# Tuning an antibody against a Bacteroidales helicase

The target is a DEAD/DEAH box helicase from Bacteroidales, possibly a single domain of the full protein.

Target sequence: MYKLRDYQQKASDSAVSFFNNKAKKTNAIMVLPTGSGKSLIIADIAARLEGHTLVFQPSKEILEQNFKKLCSYGILDCSIYSASFNSKEISRITFATIGSVKAHPELFTHFKNIIVDECHLVNPKEGMYKDFFDSVKCKVLGLTATPYRLSSSRNFGSMLKFITRTKPNVFSEVIYHVQVSTLLDMGY

The binder is an antibody Fv, with residues numbered sequentially along each chain.

Starting design: VH: EVQLVESGGGLVQPGGSLRLSCAASGFTSKFSVMHWVRQAPGKGLEWVASIYVFVDVTSYADSVKGRFTISADTSKNTAYLQMNSLRAEDTAVYYCARTDASRSRLSFAYWGQGTLVTVSS VL: DIQMTQSPSSLSASVGDRVTITCRASQSIRNYLAWYQQKPGKAPKLLIYSASSLESGVPSRFSGSRSGTDFTLTISSLQPEDFATYYCQQYSYSSGGKPTFGQGTKVEIK

Modelled complex:
Amino acid sequence: MYKLRDYQQKASDSAVSFFNNKAKKTNAIMVLPTGSGKSLIIADIAARLEGHTLVFQPSKEILEQNFKKLCSYGILDCSIYSASFNSKEISRITFATIGSVKAHPELFTHFKNIIVDECHLVNPKEGMYKDFFDSVKCKVLGLTATPYRLSSSRNFGSMLKFITRTKPNVFSEVIYHVQVSTLLDMGY
Amino acid sequence: EVQLVESGGGLVQPGGSLRLSCAASGFTSKFSVMHWVRQAPGKGLEWVASIYVFVDVTSYADSVKGRFTISADTSKNTAYLQMNSLRAEDTAVYYCARTDASRSRLSFAYWGQGTLVTVSS
Amino acid sequence: DIQMTQSPSSLSASVGDRVTITCRASQSIRNYLAWYQQKPGKAPKLLIYSASSLESGVPSRFSGSRSGTDFTLTISSLQPEDFATYYCQQYSYSSGGKPTFGQGTKVEIK
Repeated sequence: MYKLRDYQQKASDSAVSFFNNKAKKTNAIMVLPTGSGKSLIIADIAARLEGHTLVFQPSKEILEQNFKKLCSYGILDCSIYSASFNSKEISRITFATIGSVKAHPELFTHFKNIIVDECHLVNPKEGMYKDFFDSVKCKVLGLTATPYRLSSSRNFGSMLKFITRTKPNVFSEVIYHVQVSTLLDMGY
Repeated sequence: EVQLVESGGGLVQPGGSLRLSCAASGFTSKFSVMHWVRQAPGKGLEWVASIYVFVDVTSYADSVKGRFTISADTSKNTAYLQMNSLRAEDTAVYYCARTDASRSRLSFAYWGQGTLVTVSS
Repeated sequence: DIQMTQSPSSLSASVGDRVTITCRASQSIRNYLAWYQQKPGKAPKLLIYSASSLESGVPSRFSGSRSGTDFTLTISSLQPEDFATYYCQQYSYSSGGKPTFGQGTKVEIK
């Protein structure tokens, strides 16, 4: 049995409220610094959501860590869709890598929710994530400790932009964040 | 069709050990969870242990924690329950059961027929 | 831990009767509730999953319903083969992966 710290519970509540708001079509992020317990927060959100949920992970190692956390909490209606795991199984909660999912978006048309770990890696202009998001009708929530991307500017060359401010963008709002100072004050 | 067959039950003295096996056939999913459930004579069902083989995640009822170990051998499609320091109250029929993750279900859809463990002097 | 309080512990009924068995969860389990039938000397058999969904091959006289933390199994017209013990079981994530069973309801011939 797991217990969420207060800031983790608030993050999970914000995420579930976001996904359940069917009137709003925008995609959002949560800013959660390193050491905030992102794997536990992802697991709690995925367990609470009613619809089919894709959880994108950037690497095999991170996917396995977060998937193990999910299973350790007794959440068992989950599977992995990833070539790195030699698996193409789909369930209510499906952990995946984008490279594996992009080839067959038709398999995910019944999904309602997408969680993207390390969402600062999503290219808002082009790429595998954008193509997949255009192919399905899901709400997308990104999680990252580093909500910035390098962006080219005619006037300034490459510069960091907040990922909700890029042109174009995938994510248009921040629904929750935790500052590192808050975690240090609590002894984390 | 999915079949689960338990074996390894028998008579054992208090403090003894016993290893149960649950052989599965017809399963194709990597993400199913194997469970052990026991039923003491004339009593109800009690969950004992679970293993999520893919990530090697186990969980145990408080009544058996530290004494029982659940494991699996994927090459044989078999789960095991190693029972140590057995007590009279461990006397029960032991069932194995399985969820079906590919159907987004956590209910115990598949059950074996059980194997009897008797712990007595 | 989530406790499942099942009632009654036993009942007597005649063929054709409507039978109702209830379970109450000690806290919210959403719809993560299953019903099982067990006959003497046999393994349990899944009847209802997700509180109200009928398992494949189970007769339509069986139904399940939910009101908050109260769950009901109904047999609309009891048949001879329905004399058995019935168990509810929660499998909610809020239990930390520790499923719990109700104590059972024995349905006997009157």

The site on the target spans helices, a strand and loops. It combines hydrophobic residues, including Phe67, Cys71, Leu76, Ile80 and Phe85, with the charged Asp77, Glu89 and Arg92. All structures and binding effects described here are computed predictions, not laboratory measurements.

Each round makes one mutation in the parent, meaning the best design so far.

## Round 1: Heavy-chain Phe31Leu

In CDR-H1, heavy-chain Phe31 nestles among target Phe67, Ser79, Ile80, Ser87 and Glu89. With leucine there, the antibody is a far poorer predicted binder, and the starting design remains the parent. The mutant cannot be placed reliably on the target, which suggests that a smaller, branched side chain cannot stand in for the flat ring.

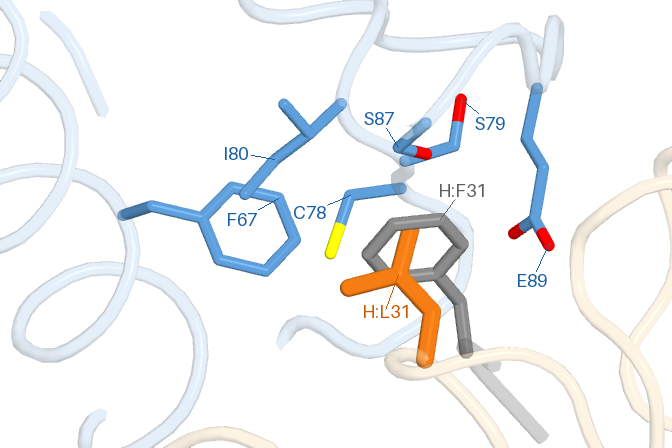
Heavy-chain Phe31Leu, with the old side chain gray, the new one orange and target residues, including Phe67, Ile80 and Glu89, blue. In every panel, a dashed line is a polar contact in that particular model; some don't hold up in repeat predictions, and the text doesn't count them.

## Round 2: Heavy-chain Phe31Tyr

Tyrosine adds a hydroxyl to the same ring, which lies against target Phe67 and Ile80. Predicted binding is greatly reduced, so phenylalanine stays. Again no trustworthy arrangement of the complex emerges. The pocket may lack either room or a hydrogen-bond partner for the hydroxyl.

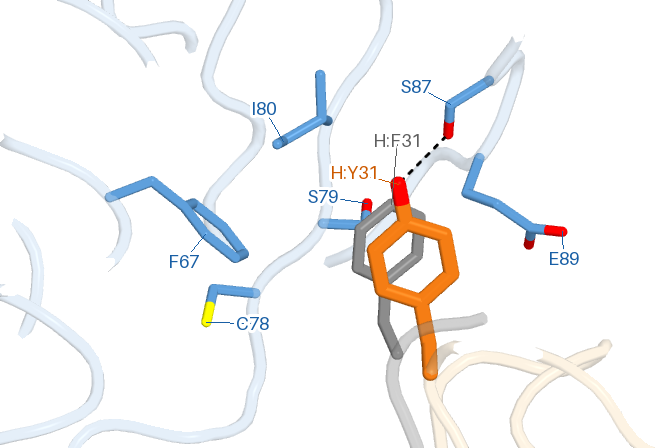
Heavy-chain Phe31Tyr with target Phe67, Ser79, Ile80 and Glu89.

## Round 3: Heavy-chain Tyr52Gln

Heavy-chain Tyr52, in CDR-H2, contacts target Phe67, Cys71, Leu76 and Cys78 and hydrogen-bonds to the Cys78 backbone. The glutamine mutant is predicted to bind better and becomes the parent.

Glutamine retains only target Cys71 and Leu76, while light-chain Tyr32 gains a hydrogen bond to target Arg92. Perhaps the slimmer side chain lets the antibody settle more comfortably, outweighing the local losses.

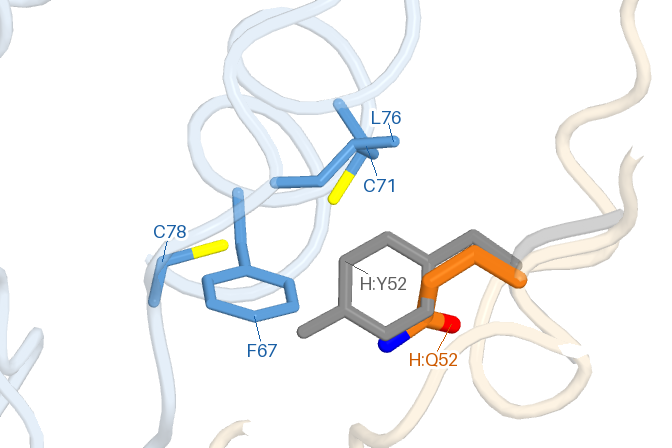
Heavy-chain Tyr52Gln with target Phe67, Cys71, Leu76 and Cys78.

## Round 4: Heavy-chain Phe54Leu

Also in CDR-H2, heavy-chain Phe54 rests against target Ile80 and Phe85. Leucine is predicted to weaken binding and is dropped. It only grazes target Phe67 and Ile80, and heavy-chain Val57 loses contact with target Lys68. An aromatic ring probably spans this hydrophobic patch better.

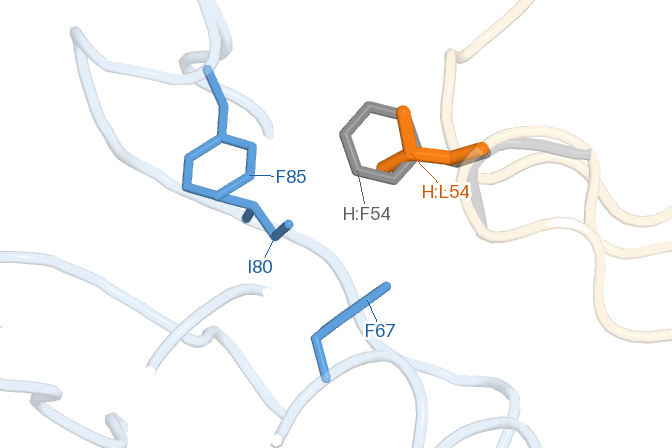
Heavy-chain Phe54Leu with target Phe67, Ile80 and Phe85.

## Round 5: Heavy-chain Val57Pro

Heavy-chain Val57 of CDR-H2 meets a target helix at Lys68, Cys71 and Ser72. The proline mutant is a poorer predicted binder, so valine stays. Proline keeps only target Cys71, although light-chain Arg30 gains contact with target Arg48. Its ring likely covers less of the helix and may constrain the loop.

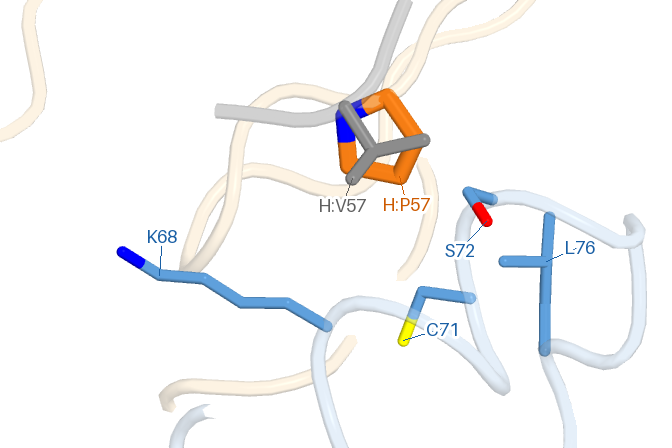
Heavy-chain Val57Pro with target Lys68, Cys71 and Ser72.

## Round 6: Light-chain Ser94Tyr

Light-chain Ser94, in CDR-L3, just brushes target Met1. With tyrosine, predicted binding is improved, and the mutation joins heavy-chain Tyr52Gln in the parent. Tyrosine makes the same faint contact, so the contacts do not explain the gain.

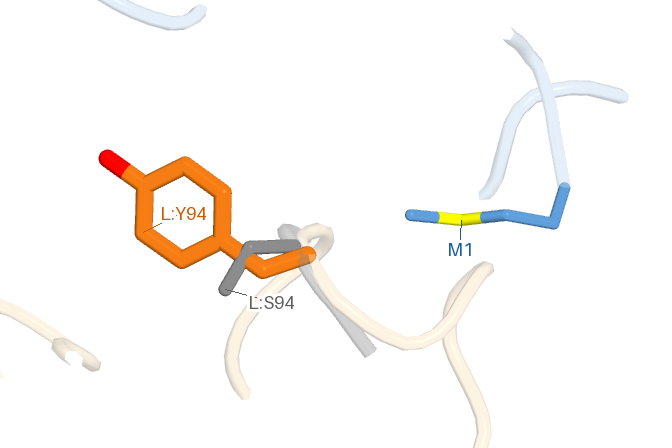
Light-chain Ser94Tyr with target Met1.

## Round 7: Heavy-chain Phe31Pro

Proline replaces the CDR-H1 ring that sits among target Phe67, Ile80 and their neighbors. This mutant is predicted to bind far worse and is discarded.

Only a glancing contact with target Glu89 remains at this position. Heavy-chain Lys30 loses its hydrogen bonds to the backbone of target Phe85 and Asn86, and heavy-chain Gln52 leaves target Leu76. As with leucine and tyrosine, phenylalanine's particular fit seems to be lost, and proline may also distort the loop.

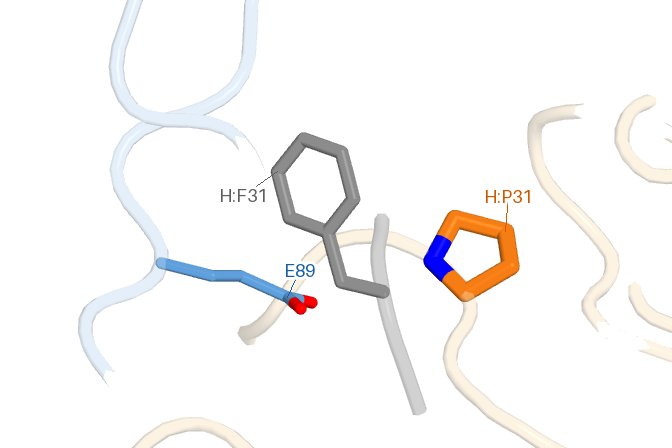
Heavy-chain Phe31Pro with target Glu89, the old binder overlaid on the new pose.

## Round 8: Heavy-chain Ser104Asp

In CDR-H3, heavy-chain Ser104 lies against target Ser91 and Arg92 and hydrogen-bonds to the Arg92 backbone. Aspartate is predicted to strengthen binding and is carried into the parent.

The aspartate itself only skims target Asp77. Its neighbor, heavy-chain Arg105, now rests against that residue, forms a salt bridge with target Glu89 and hydrogen-bonds to the backbone of target Ile90. The benefit may therefore be indirect, arising from a repositioned loop.

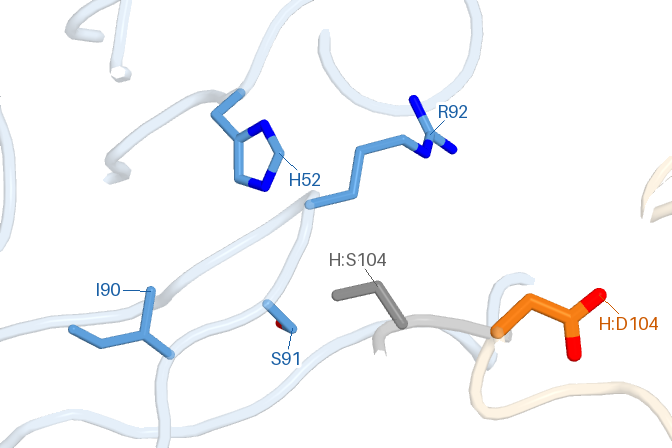
Heavy-chain Ser104Asp with target His52, Ile90, Ser91 and Arg92.

## Round 9: Heavy-chain Val55Asp

Heavy-chain Val55, in CDR-H2, tucks against target Phe67, Lys68 and Cys71. With aspartate, predicted binding is sharply reduced, and the parent stands.

Aspartate hardly reaches target Lys68 and Cys71, and heavy-chain Val57 loses both. Heavy-chain Phe54 shifts from target Phe85 to Phe67 and Lys68. Burying a charge on this largely nonpolar surface is probably costly, even with a lysine nearby.

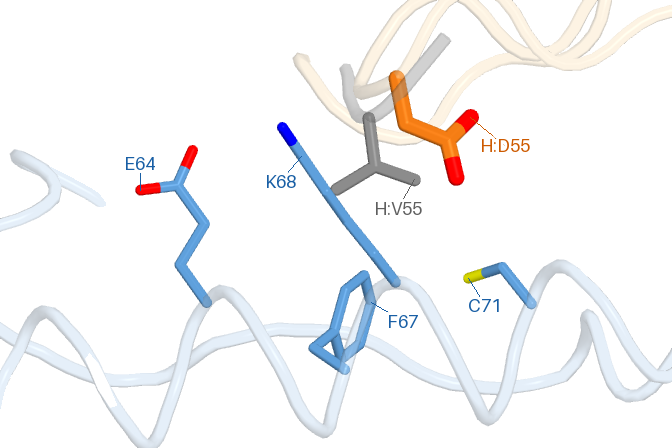
Heavy-chain Val55Asp with target Glu64, Phe67, Lys68 and Cys71.

## Round 10: Light-chain Arg30Lys

Light-chain Arg30 of CDR-L1 hydrogen-bonds to the backbone of target Ala47 and sits near the similarly charged target Arg92. Lysine leaves predicted binding essentially unchanged, so arginine stays. The new side chain makes only faint contact with target Ala47 and Arg48, suggesting that the hydrogen bond adds little.

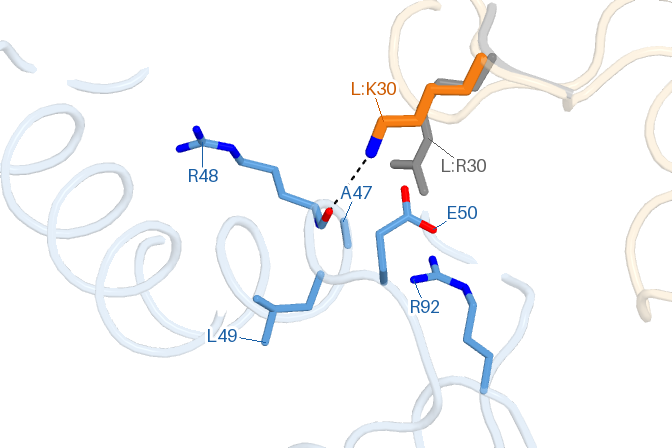
Light-chain Arg30Lys with target Ala47, Arg48, Glu50 and Arg92.

## Round 11: Light-chain Gly97Ser

Light-chain Gly97, in CDR-L3, lightly touches target Gly74. The serine mutant is predicted to bind worse and is set aside.

Serine finds no consistent partner. Light-chain Tyr32 loses its hydrogen bond to target Arg92, while light-chain Tyr93 gains one and also contacts target Asp77. Glycine may permit a loop shape that serine disfavors.

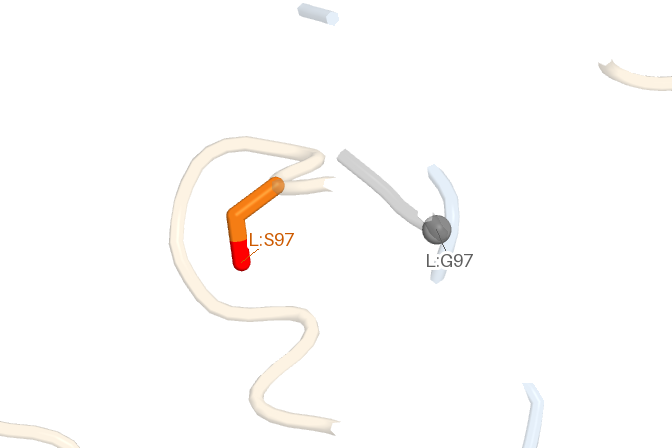
Light-chain Gly97Ser, the old binder overlaid on the new pose, with no target residue near enough to draw.

## Round 12: Heavy-chain Leu106Trp

Heavy-chain Leu106 of CDR-H3 leans on target Leu76 and Asp77. Tryptophan is predicted to weaken binding, so leucine is retained.

The larger ring also reaches target Cys78 and Ser91. However, heavy-chain Arg105 loses target Asp77 and Glu89, and heavy-chain Val57 loses target Lys68. The bulk seems to disturb the surrounding fit, despite new light-chain hydrogen bonds.

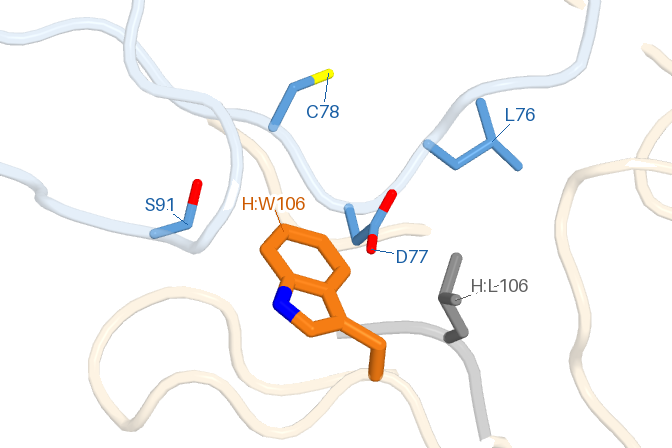
Heavy-chain Leu106Trp with target Leu76, Asp77, Cys78 and Ser91.

## Round 13: Heavy-chain Phe54Tyr

This mutation adds a hydroxyl to the CDR-H2 ring lying on target Ile80 and Phe85. Predicted binding is about the same, and the parent is kept. Tyrosine touches both residues more lightly. Since leucine fared worse, aromatic shape appears to matter here, with leeway for a hydroxyl.

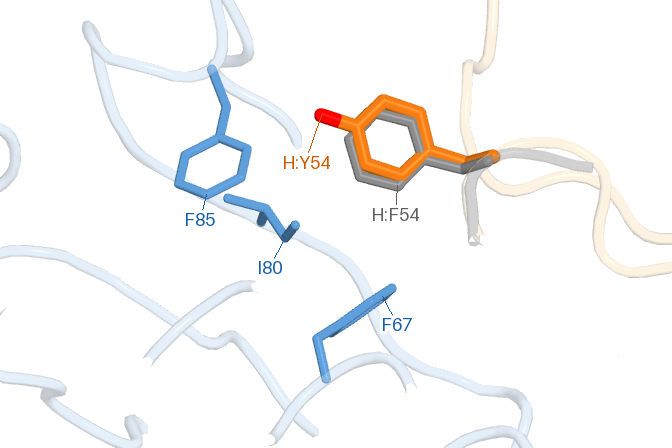
Heavy-chain Phe54Tyr with target Phe67, Ile80 and Phe85.

## Round 14: Heavy-chain Val33Phe

Heavy-chain Val33, in CDR-H1, sits against target Leu76. The phenylalanine mutant is a much poorer predicted binder and is dropped. The ring still meets target Leu76, but heavy-chain Gln52 no longer does, and heavy-chain Arg105 loses target Asp77. Crowding is a likely cause.

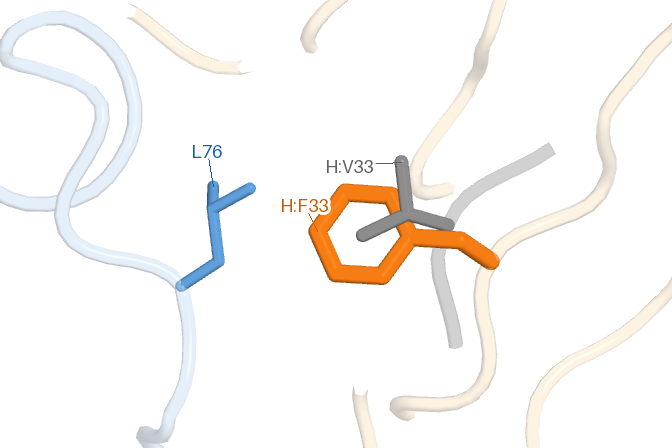
Heavy-chain Val33Phe with target Leu76.

## Round 15: Heavy-chain Val33Trp

Tryptophan replaces the same valine beside target Leu76. Predicted binding is reduced, though less than with phenylalanine, and valine stays.

Tryptophan contacts target Cys71, Gly74 and Ile75 and hydrogen-bonds to the Leu76 backbone, while heavy-chain Gln52 and Arg105 again lose contacts. Both aromatics seem too large, but tryptophan's new interactions may partly compensate.

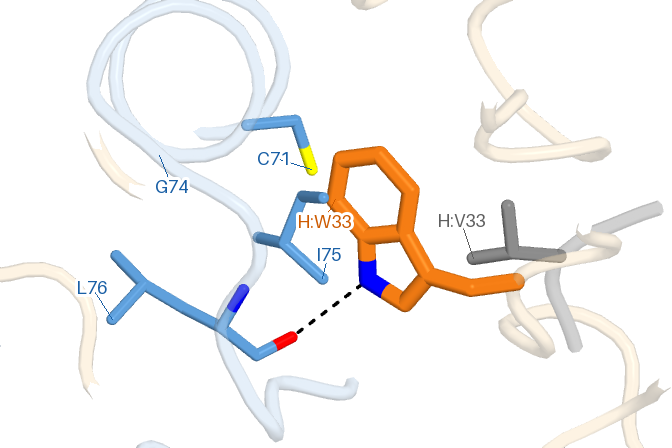
Heavy-chain Val33Trp with target Cys71, Gly74, Ile75 and Leu76.

## Round 16: Heavy-chain Arg105Gln

In CDR-H3, heavy-chain Arg105 contacts target Asp77 and Ser91, pairs with target Glu89 and hydrogen-bonds to the target's Ile90 backbone. With glutamine, predicted binding is virtually unchanged, so the parent stands.

Glutamine keeps the contact with target Asp77 and hydrogen-bonds to target Ser91 and the backbone of target Leu76 and Cys78. These bonds plausibly make up for the lost salt bridge.

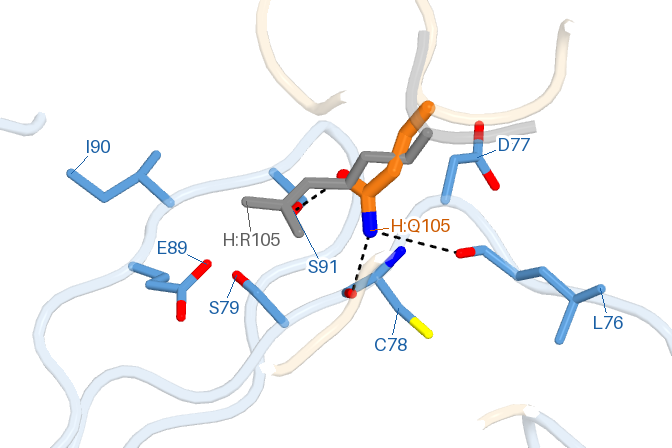
Heavy-chain Arg105Gln with target Leu76, Asp77, Cys78, Glu89 and Ser91.

## Round 17: Light-chain Arg30Asp

Aspartate reverses the charge of the CDR-L1 arginine that bonds to target Ala47 near target Arg92. The mutant is predicted to bind about as well as the parent and is not adopted. Aspartate has no lasting contact with the target. Taken with the lysine result, this suggests that the position contributes little.

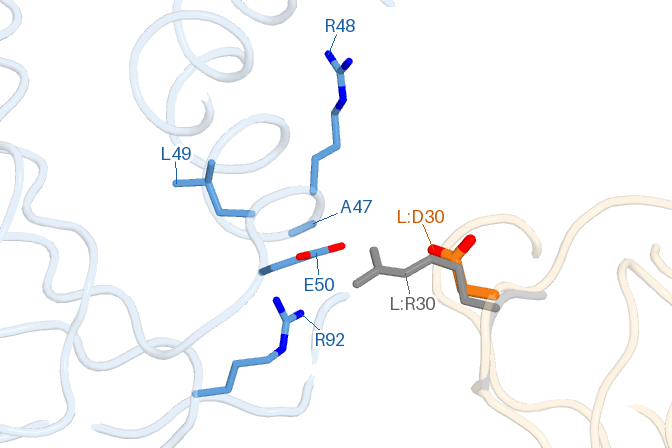
Light-chain Arg30Asp with target Ala47, Arg48, Glu50 and Arg92.

## The resulting design

The best design combines heavy-chain Tyr52Gln and Ser104Asp with light-chain Ser94Tyr. It is a far better predicted binder than the starting design, and its interface is modelled with confidence.

Final design: VH: EVQLVESGGGLVQPGGSLRLSCAASGFTSKFSVMHWVRQAPGKGLEWVASIQVFVDVTSYADSVKGRFTISADTSKNTAYLQMNSLRAEDTAVYYCARTDASRDRLSFAYWGQGTLVTVSS VL: DIQMTQSPSSLSASVGDRVTITCRASQSIRNYLAWYQQKPGKAPKLLIYSASSLESGVPSRFSGSRSGTDFTLTISSLQPEDFATYYCQQYSYYSGGKPTFGQGTKVEIK

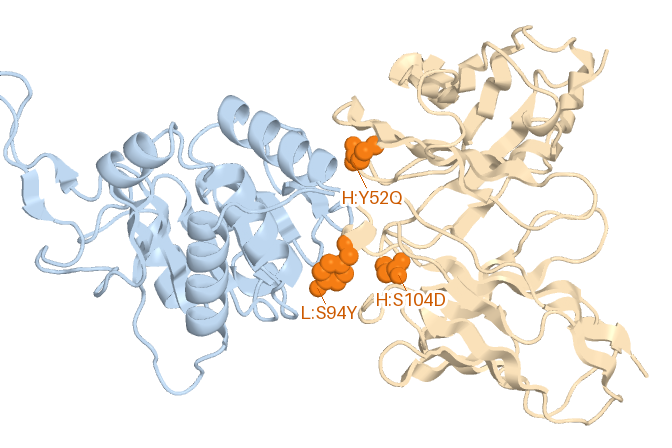
The whole final complex, with the target pale blue, the binder pale orange and the mutated side chains as orange spheres.

## What this target wants from a binder

The predictions favor a closely fitted hydrophobic core supplied by the heavy chain. Heavy-chain Phe31 appears to anchor it at target Phe67 and Ile80, supported by an aromatic ring at heavy-chain position 54. Compact nonpolar side chains, heavy-chain Val33, Val55, Val57 and Leu106, suit the target's helix and its Leu76 loop.

Around this core, heavy-chain Ser29 and Lys30 hydrogen-bond to the target loop bearing Glu89. The predictions also favor heavy-chain Gln52 and Asp104, a long polar residue such as arginine or glutamine at heavy-chain position 105, and light-chain Tyr94 and Gly97. Light-chain position 30 tolerates either charge.

In the heavy chain, the predictions argue against replacing Phe31, placing large aromatics at 33 or 106, removing the ring at 54, and putting a negative charge at 55 or proline at 57.